A protein surface that mixes tyrosine rings, greasy side chains and positive charges poses a chemical problem: a binder has to cover the nonpolar parts while leaving each polar group either a partner or access to water. Here that surface belongs to a bacterial YdhG-like domain-containing protein, and the binders are a ranked series of variants of a 119-residue nanobody. All structures are predicted, and every binding outcome is computed from them rather than measured.

Target sequence: MPGWKRQIGQRIDAIVTRVCPDVQKAVKWNTPLYGKEDGRFFAMYCYRNYVQLTFLRGTSLTPVPPVSSKMEGTRYVHIRENDVLDEALIADWIVQASRLPGVKL

Starting nanobody: EVQLVESGGGLVQPGGSLRLSCAASGFPFILYIMSWVRQAPGKGLEWIGRIDFFGKTNYNPSLQSLVTISRDNSKNTLYLQMNSLRAEDTATYYCAREHLDPEEEGDYWGQGTTVTVSS

A model of the two together, with the target as the first chain:
């Protein structure tokens, strides 16, 4: 995995930990999942060309994350090597997602 | 590297049952919609059904009474249970990962497993 994806992953994980101190983290079958007692609200995965952030109830966030999904309710953010990372927006999305009902995964 | 490996095919008598498996790796299986498709010799592709993140299934109405799709997210494995098999169910059966967002390069397919229904 290229170092830029690892660095983005570490930055995103740090954001989640900072804004959700009691977050429950799991790596289920090669996928980092983030949740609370009532279920998951966020996931991250490194694809070949981008890091994907998954907001399982993304359509309920403000603003709505930009990438649509065939899975109802779900939205994505794609982060590429040279993207300027809007950490404040990502943090705000994570806080909002953590307050929505969790998804049993 | 994305892999979908189907197994469980073979020769079965009419009226029999068979369970196919698809082992998945290289992608976040729990976050994908998965499907089964088949192709009988000399025929086009026939969609069997799909299963979403939560286990909700949708089936080809013509096959609905004969098939059941399930998934075991702890094993990254997709299943197809087939019952009351007939000669016309002879086909190569493919596991597929459905693309979810507009930036994906389309569906990903396994190599297939062959089922032959014969006396």
């Amino acid at each position: 995995m290229p170092g830029w994806k690892r660095q983005i992953g570490q930055r995103i994980d740090a954001i989640v930990t900072r804004v959700c101190p009691d977050v429950q983290k799991a790596v289920k079958w090669n996928t980092p999942l983030y949740g609370k007692e009532d279920g998951r609200f966020f996931a991250m995965y490194c694809y070949r060309n981008y890091v994907q952030l998954t907001f399982l109830r993304g359509t309920s966030l403000t603003p709505v994350p930009p990438v649509s999904s065939k899975m109802e309710g779900t939205r994505y953010v794609h982060i590429r090597e040279n993207d300027v990372l809007d950490e404040a927006l990502i943090a705000d999305w994570i806080v909002q997602a953590s307050r929505l009902p969790g998804v049993k995964l | 590297e994305v892999q979908l490996v189907e197994s469980g095919g073979g020769l079965v008598q009419p009226g029999g049952s068979l369970r196919l498996s698809c082992a998945a790796s290289g992608f976040p299986f729990i976050l994908y919609i998965m499907s089964w498709v088949r192709q009988a010799p000399g025929k086009g592709l026939e969609w069997i059904g799909r299963i979403d993140f939560f286990g909700k299934t949708n089936y080809n109405p013509s096959l609905q009474s004969l098939v059941t799709i399930s998934r075991d997210n702890s094993k990254n494995t997709l299943y197809l249970q087939m019952n009351s098999l007939r000669a016309e169910d002879t086909a190569t059966y493919y596991c597929a990962r459905e693309h979810l967002d507009p930036e994906e390069e389309g569906d990903y397919w396994g190599q297939g497993t062959t089922v032959t229904v014969s006396s």

Numbering runs sequentially along each chain and follows no antibody scheme. In the starting model, the binder's CDR1 loop lies against target Y45 and Y47, CDR2 gathers around target M71, and CDR3 reaches target K70, H78 and R80. Each design makes one swap in the parent sequence, meaning the best sequence so far, and is compared with it.

Does D101T, in the binder's CDR3, raise predicted binding?

Prediction: It does, and this design becomes the parent sequence. The aspartate rests against target V67 and Y76 and hydrogen-bonds to target H78. Threonine gives up that bond but keeps the packing. A neutral side chain with a methyl group may suit these largely nonpolar neighbours better than a carboxylate, which is costly to take out of water.

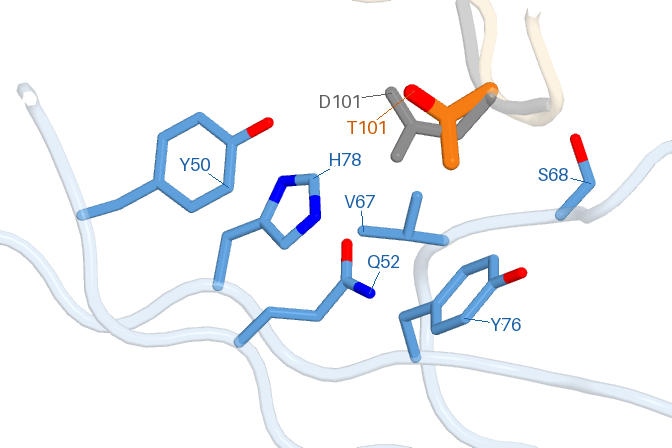
Binder swap D101T, with the old side chain in gray, the new one in orange, and target residues including V67, Y76 and H78 in blue. Dashes in these pictures mark polar contacts in a single prediction; the text follows the consensus of the predictions, so the two can differ.

Is F27R, in CDR1, expected to make the nanobody a weaker binder?

Prediction: Yes, weaker, so F27 stays. Both side chains only graze target Y45. Nearby, binder P28 loses its packing against target T31 and Y47, which suggests that arginine unsettles the loop. New contacts from binder L31 to target L105 and from binder F53 to target T74 apparently do not compensate.

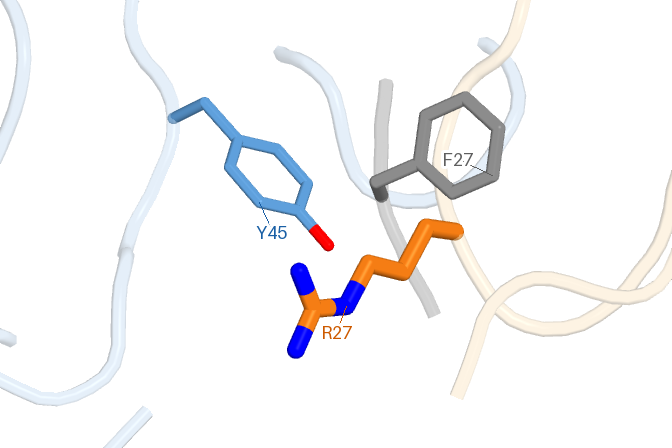
Binder swap F27R beside target Y45.

Can you tell whether Y32N, also in CDR1, improves the modelled affinity?

Prediction: No, affinity drops sharply, and Y32 is kept. The tyrosine hydrogen-bonds to target Y47, whereas asparagine hardly reaches that residue. An amide can form hydrogen bonds too, so the likely problem is length: it cannot place a polar group as far out as the ring does.

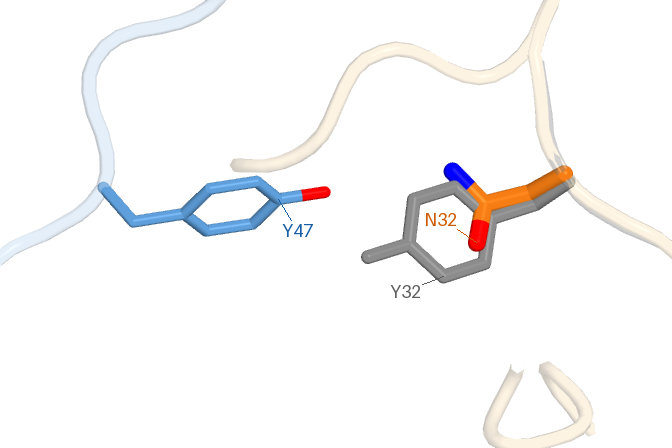
Binder swap Y32N beside target Y47.

Is the CDR3 variant P102L predicted to bind more tightly or more loosely than the parent sequence?

Prediction: Much more loosely, so the swap is dropped. Proline brushes target S68, while leucine finds no lasting partner, although binder framework residue N76 gains a hydrogen bond to target W29. These small changes do not explain so large a loss.

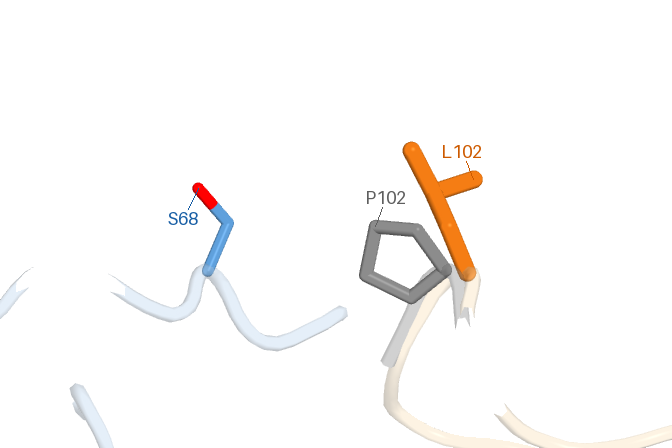
Binder swap P102L with target S68.

Would you say that I33F, in CDR1, raises computed binding?

Prediction: It doesn't; it lowers it greatly, and I33 remains. Either side chain lies against target K70 and M71. With phenylalanine, however, binder E98 loses its salt bridge to target K70, and binder H99 packs against that lysine. The larger ring may rearrange this corner at the expense of the charge pair.

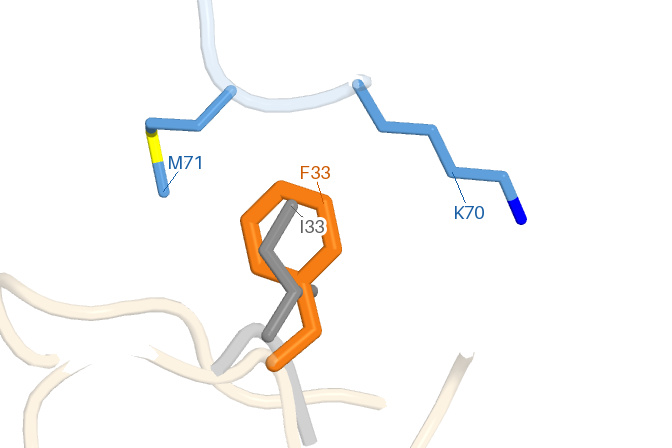
Binder swap I33F with target K70 and M71.

Does L100W, in CDR3, make the nanobody a weaker binder in the model?

Prediction: Yes, far weaker, and the parent sequence stands. The backbone of binder L100 hydrogen-bonds to the backbone of target K70. The tryptophan design cannot be placed reliably on the target, so its contacts are unknown. One possibility is that the bulky indole prevents the two backbones from meeting.

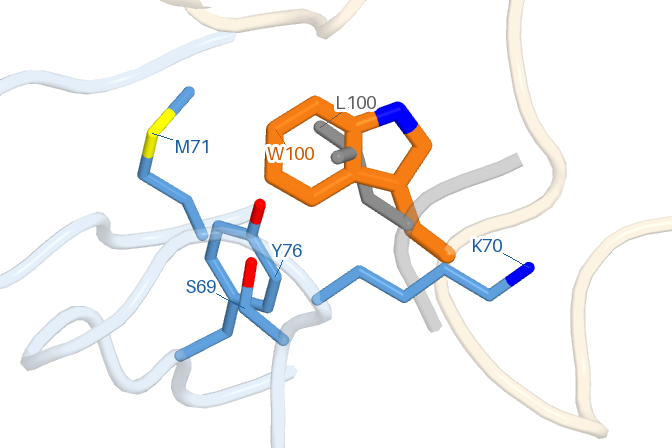
Binder swap L100W with target S69, K70, M71 and Y76.

Could you say whether H99Q, in CDR3, improves predicted affinity?

Prediction: Yes, affinity improves, and H99Q joins D101T in the parent sequence. Histidine and glutamine each make only glancing contact with target K70, so the contacts leave the gain unexplained. The flexible amide might simply fit better within the loop.

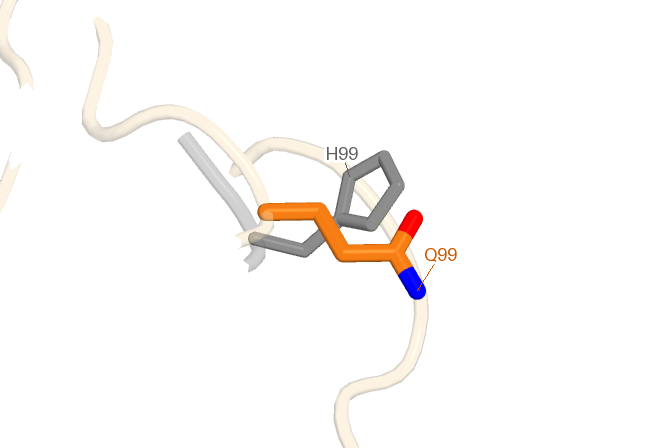
Binder swap H99Q, with no target residue near enough to be drawn.

With F53M in CDR2, should we expect tighter or looser binding than with the parent sequence?

Prediction: Looser, so F53 is retained. Phenylalanine sits against target L56 and M71. Methionine keeps both and also reaches target L105, yet touching more residues need not mean fitting better. A flat, rigid ring may cover this nonpolar patch at less cost than a flexible chain that must be held still.

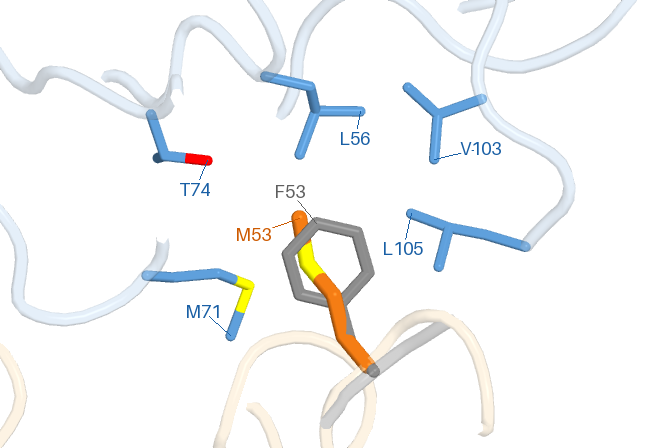
Binder swap F53M among target residues including L56, M71 and L105.

Does the CDR1 swap P28E raise modelled binding?

Prediction: It doesn't; binding falls steeply, and P28 stays. Proline nestles against target T31, Y45 and Y47, all on strands. The glutamate design yields no trustworthy arrangement of the complex. Plausibly, a long, charged side chain cannot reproduce the compact ring's fit or its restraint on the backbone.

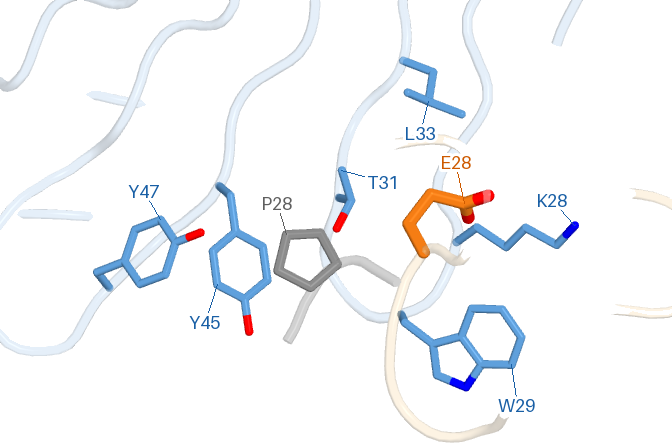
Binder swap P28E among target residues including T31, Y45 and Y47.

Is F54Y, in CDR2, predicted to make the nanobody a weaker binder?

Prediction: No, a stronger one, and the swap is carried forward with H99Q and D101T. Tyrosine preserves phenylalanine's packing against target M71 and V103 and adds target L105. No new hydrogen bond appears, so the benefit may come from covering more of the patch while keeping an aromatic ring.

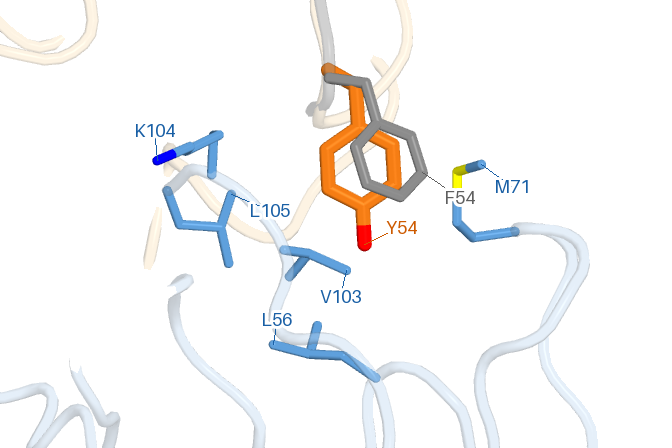
Binder swap F54Y among target residues including M71, V103 and L105.

Can you judge whether I30G, in CDR1, improves the computed affinity?

Prediction: No, affinity is about steady, and the parent sequence keeps I30. Isoleucine only skims target L33 and L105, as glycine does target W29 and L105. Binder N76 loses its packing against target W29, but binder F29 packs there and binder N73 adds a backbone hydrogen bond to it. Binder L31 also settles against target L105. These gains and losses may roughly cancel.

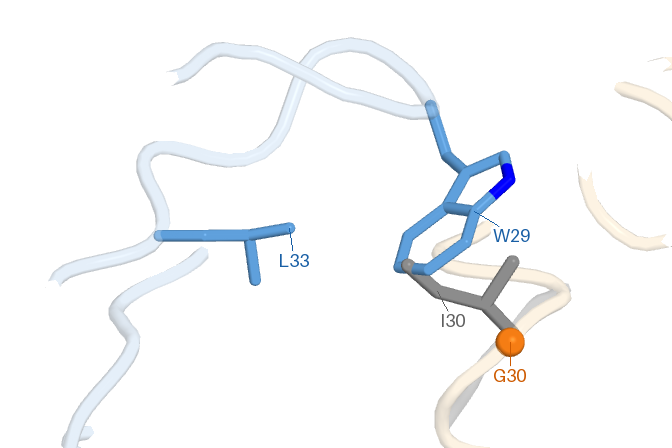
Binder swap I30G with target W29 and L33.

Does the model have the CDR1 variant P28I binding more tightly or more loosely than the parent sequence?

Prediction: Far more loosely, so it is set aside. Isoleucine keeps proline's contacts with target T31 and Y45 but loses target Y47, while binder L31 gains target L105. Nonpolar character alone seems insufficient here, which points to proline's particular shape.

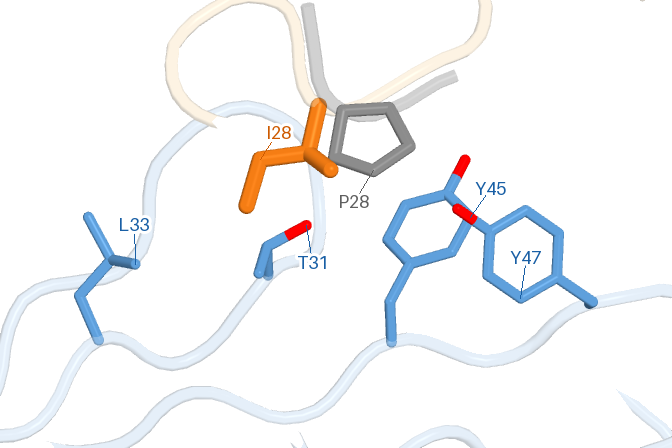
Binder swap P28I with target T31, L33, Y45 and Y47.

Would you expect E103Q, in CDR3, to raise binding?

Prediction: It doesn't; binding is essentially flat, and E103 stays. Glutamate forms a salt bridge with target R80, and both packs against and hydrogen-bonds to target H78. Glutamine loses the two polar links and lies against target Y50 and H78, while binder T101 loses its packing against that histidine. The salt bridge may be worth little more than the water interactions it replaces.

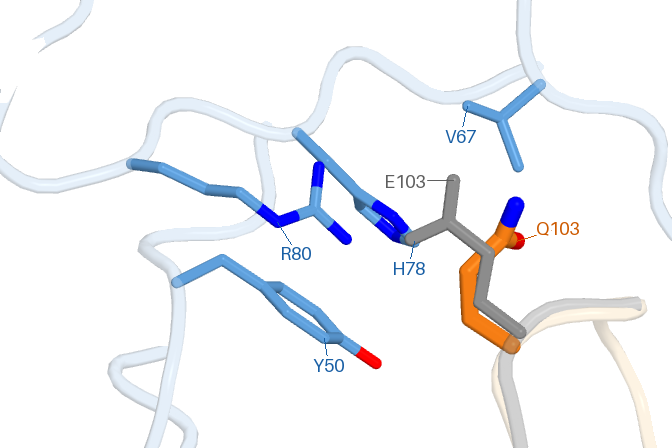
Binder swap E103Q with target Y50, V67, H78 and R80.

Does L31W, in CDR1, weaken predicted binding?

Prediction: Yes, severely, so L31 is kept. Leucine lightly touches target T31, A43, L56 and L105, whereas tryptophan presses against target L33, A43, L56 and L105. Binder F53 trades target L56 for T74, and binder L100 gains target Y76. Meanwhile, binder P28 and T101 lose their packing against target T31 and H78, respectively. Changes across all three loops suggest that the indole makes room for itself by shifting the whole nanobody.

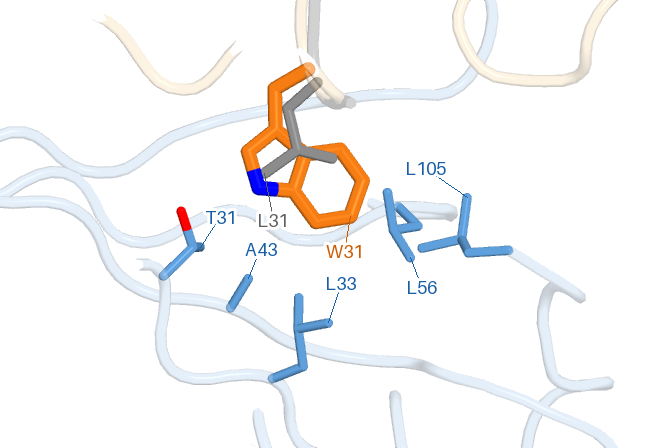
Binder swap L31W with target T31, L33, A43, L56 and L105.

Can you tell whether P28T, in CDR1, improves the expected affinity?

Prediction: No, affinity drops a long way, and proline is retained. Like isoleucine, threonine touches target T31 and Y45 but misses target Y47. Charged, nonpolar and small polar replacements all fare badly, consistent with a need for proline's ring and the backbone shape it imposes.

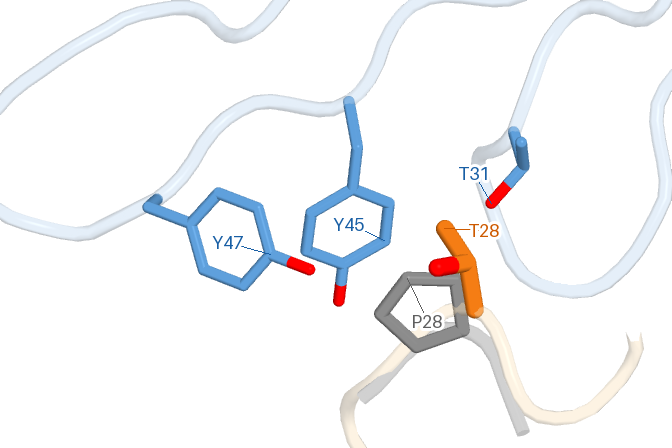
Binder swap P28T with target T31, Y45 and Y47.

Is computed binding tighter or looser than that of the parent sequence when CDR1 carries F27K?

Prediction: Much looser, and the swap is discarded. Phenylalanine has only marginal contact with target Y45, yet the lysine design has no dependable placement on the target. Together with the arginine result, this suggests that the ring supports the shape of CDR1 in a way that long, positive side chains cannot.

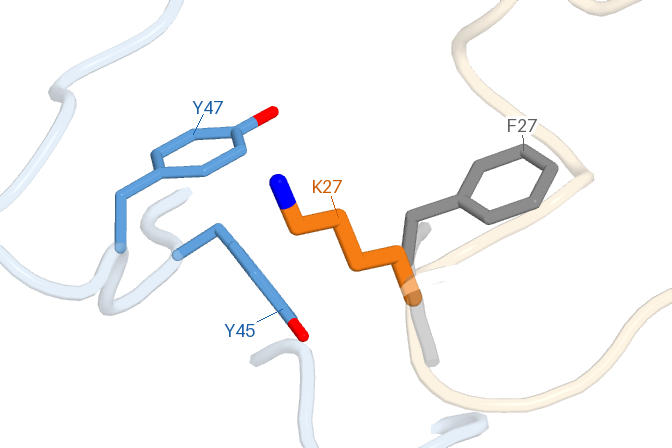
Binder swap F27K with target Y45 and Y47.

Does E104M, in CDR3, raise binding in the model?

Prediction: It doesn't; it lowers it, so E104 remains. Glutamate grazes target Y47 and Y50, while methionine holds no consistent contact. Binder T101 and E103 both lose their packing against target H78, so the glutamate may help indirectly, by positioning its neighbours.

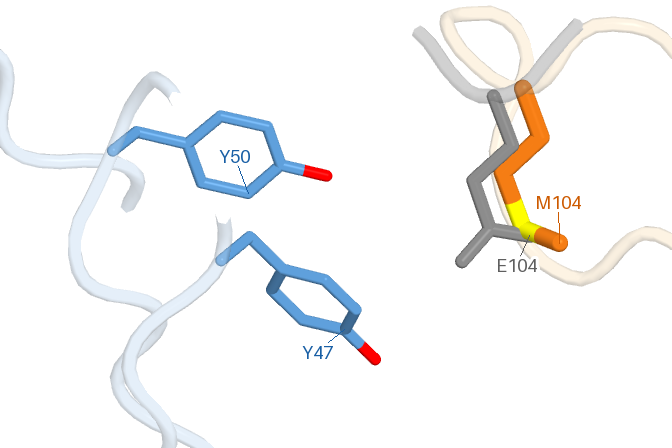
Binder swap E104M with target Y47 and Y50.

Is P102H, in CDR3, expected to make the nanobody a weaker binder?

Prediction: No, binding is about unchanged, and the parent sequence stands. Proline lightly touches target V67 and S68, and histidine has no stable target partner. Leucine also lacks one but fares far worse, a difference the contacts do not explain. Proline itself is apparently not essential here.

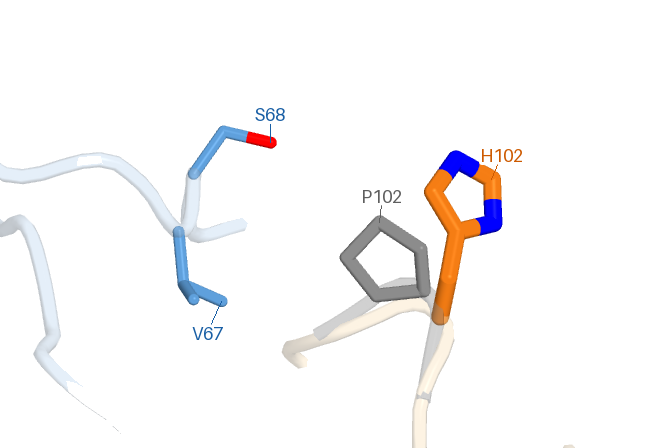
Binder swap P102H with target V67 and S68.

The best design overall is F54Y/H99Q/D101T, which is predicted to bind far better than the starting nanobody and has a confidently modelled interface.

Final sequence: EVQLVESGGGLVQPGGSLRLSCAASGFPFILYIMSWVRQAPGKGLEWIGRIDFYGKTNYNPSLQSLVTISRDNSKNTLYLQMNSLRAEDTATYYCAREQLTPEEEGDYWGQGTTVTVSS

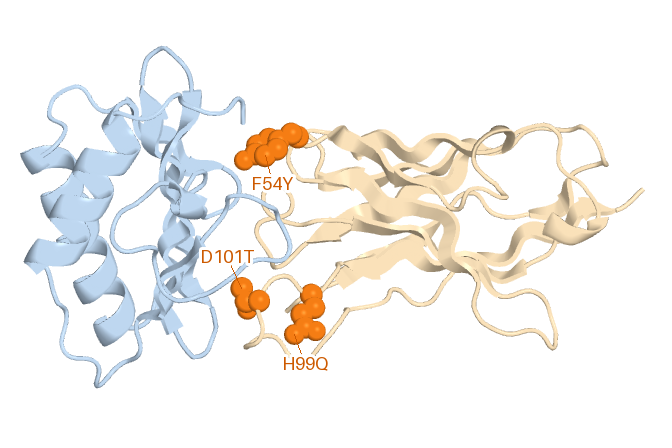
The whole final complex, with the target in pale blue, the binder in pale orange and the side chains changed by F54Y/H99Q/D101T as orange spheres.

What, then, does this target want from a binder? Along the strands bearing target T31, Y45 and Y47, the predictions favor a precisely shaped CDR1, with proline at binder position 28 for packing and tyrosine at 32 for its hydrogen bond. Phenylalanine at 27 and leucine at 31 are preferred despite their light contact. Over the nonpolar patch of target L56, M71, V103 and L105, they favor aromatic rings, with binder F53 beside Y54.

Around target K70, the favored arrangement combines binder I33 for packing, E98 for a salt bridge and L100 for a backbone hydrogen bond, with glutamine at 99. Against target V67, Y76 and H78, small, neutral threonine is preferred to aspartate at binder position 101, and nearby glutamate is preferred to methionine at 104. The binder tolerates glycine at 30, histidine at 102 and glutamine at 103, with no predicted gain.

The predictions argue against larger aromatic side chains at binder positions 31, 33 and 100, positive charge at 27, leucine at 102 and replacing proline at 28. They favor modest changes in size and polarity that leave the existing fit of the three loops intact.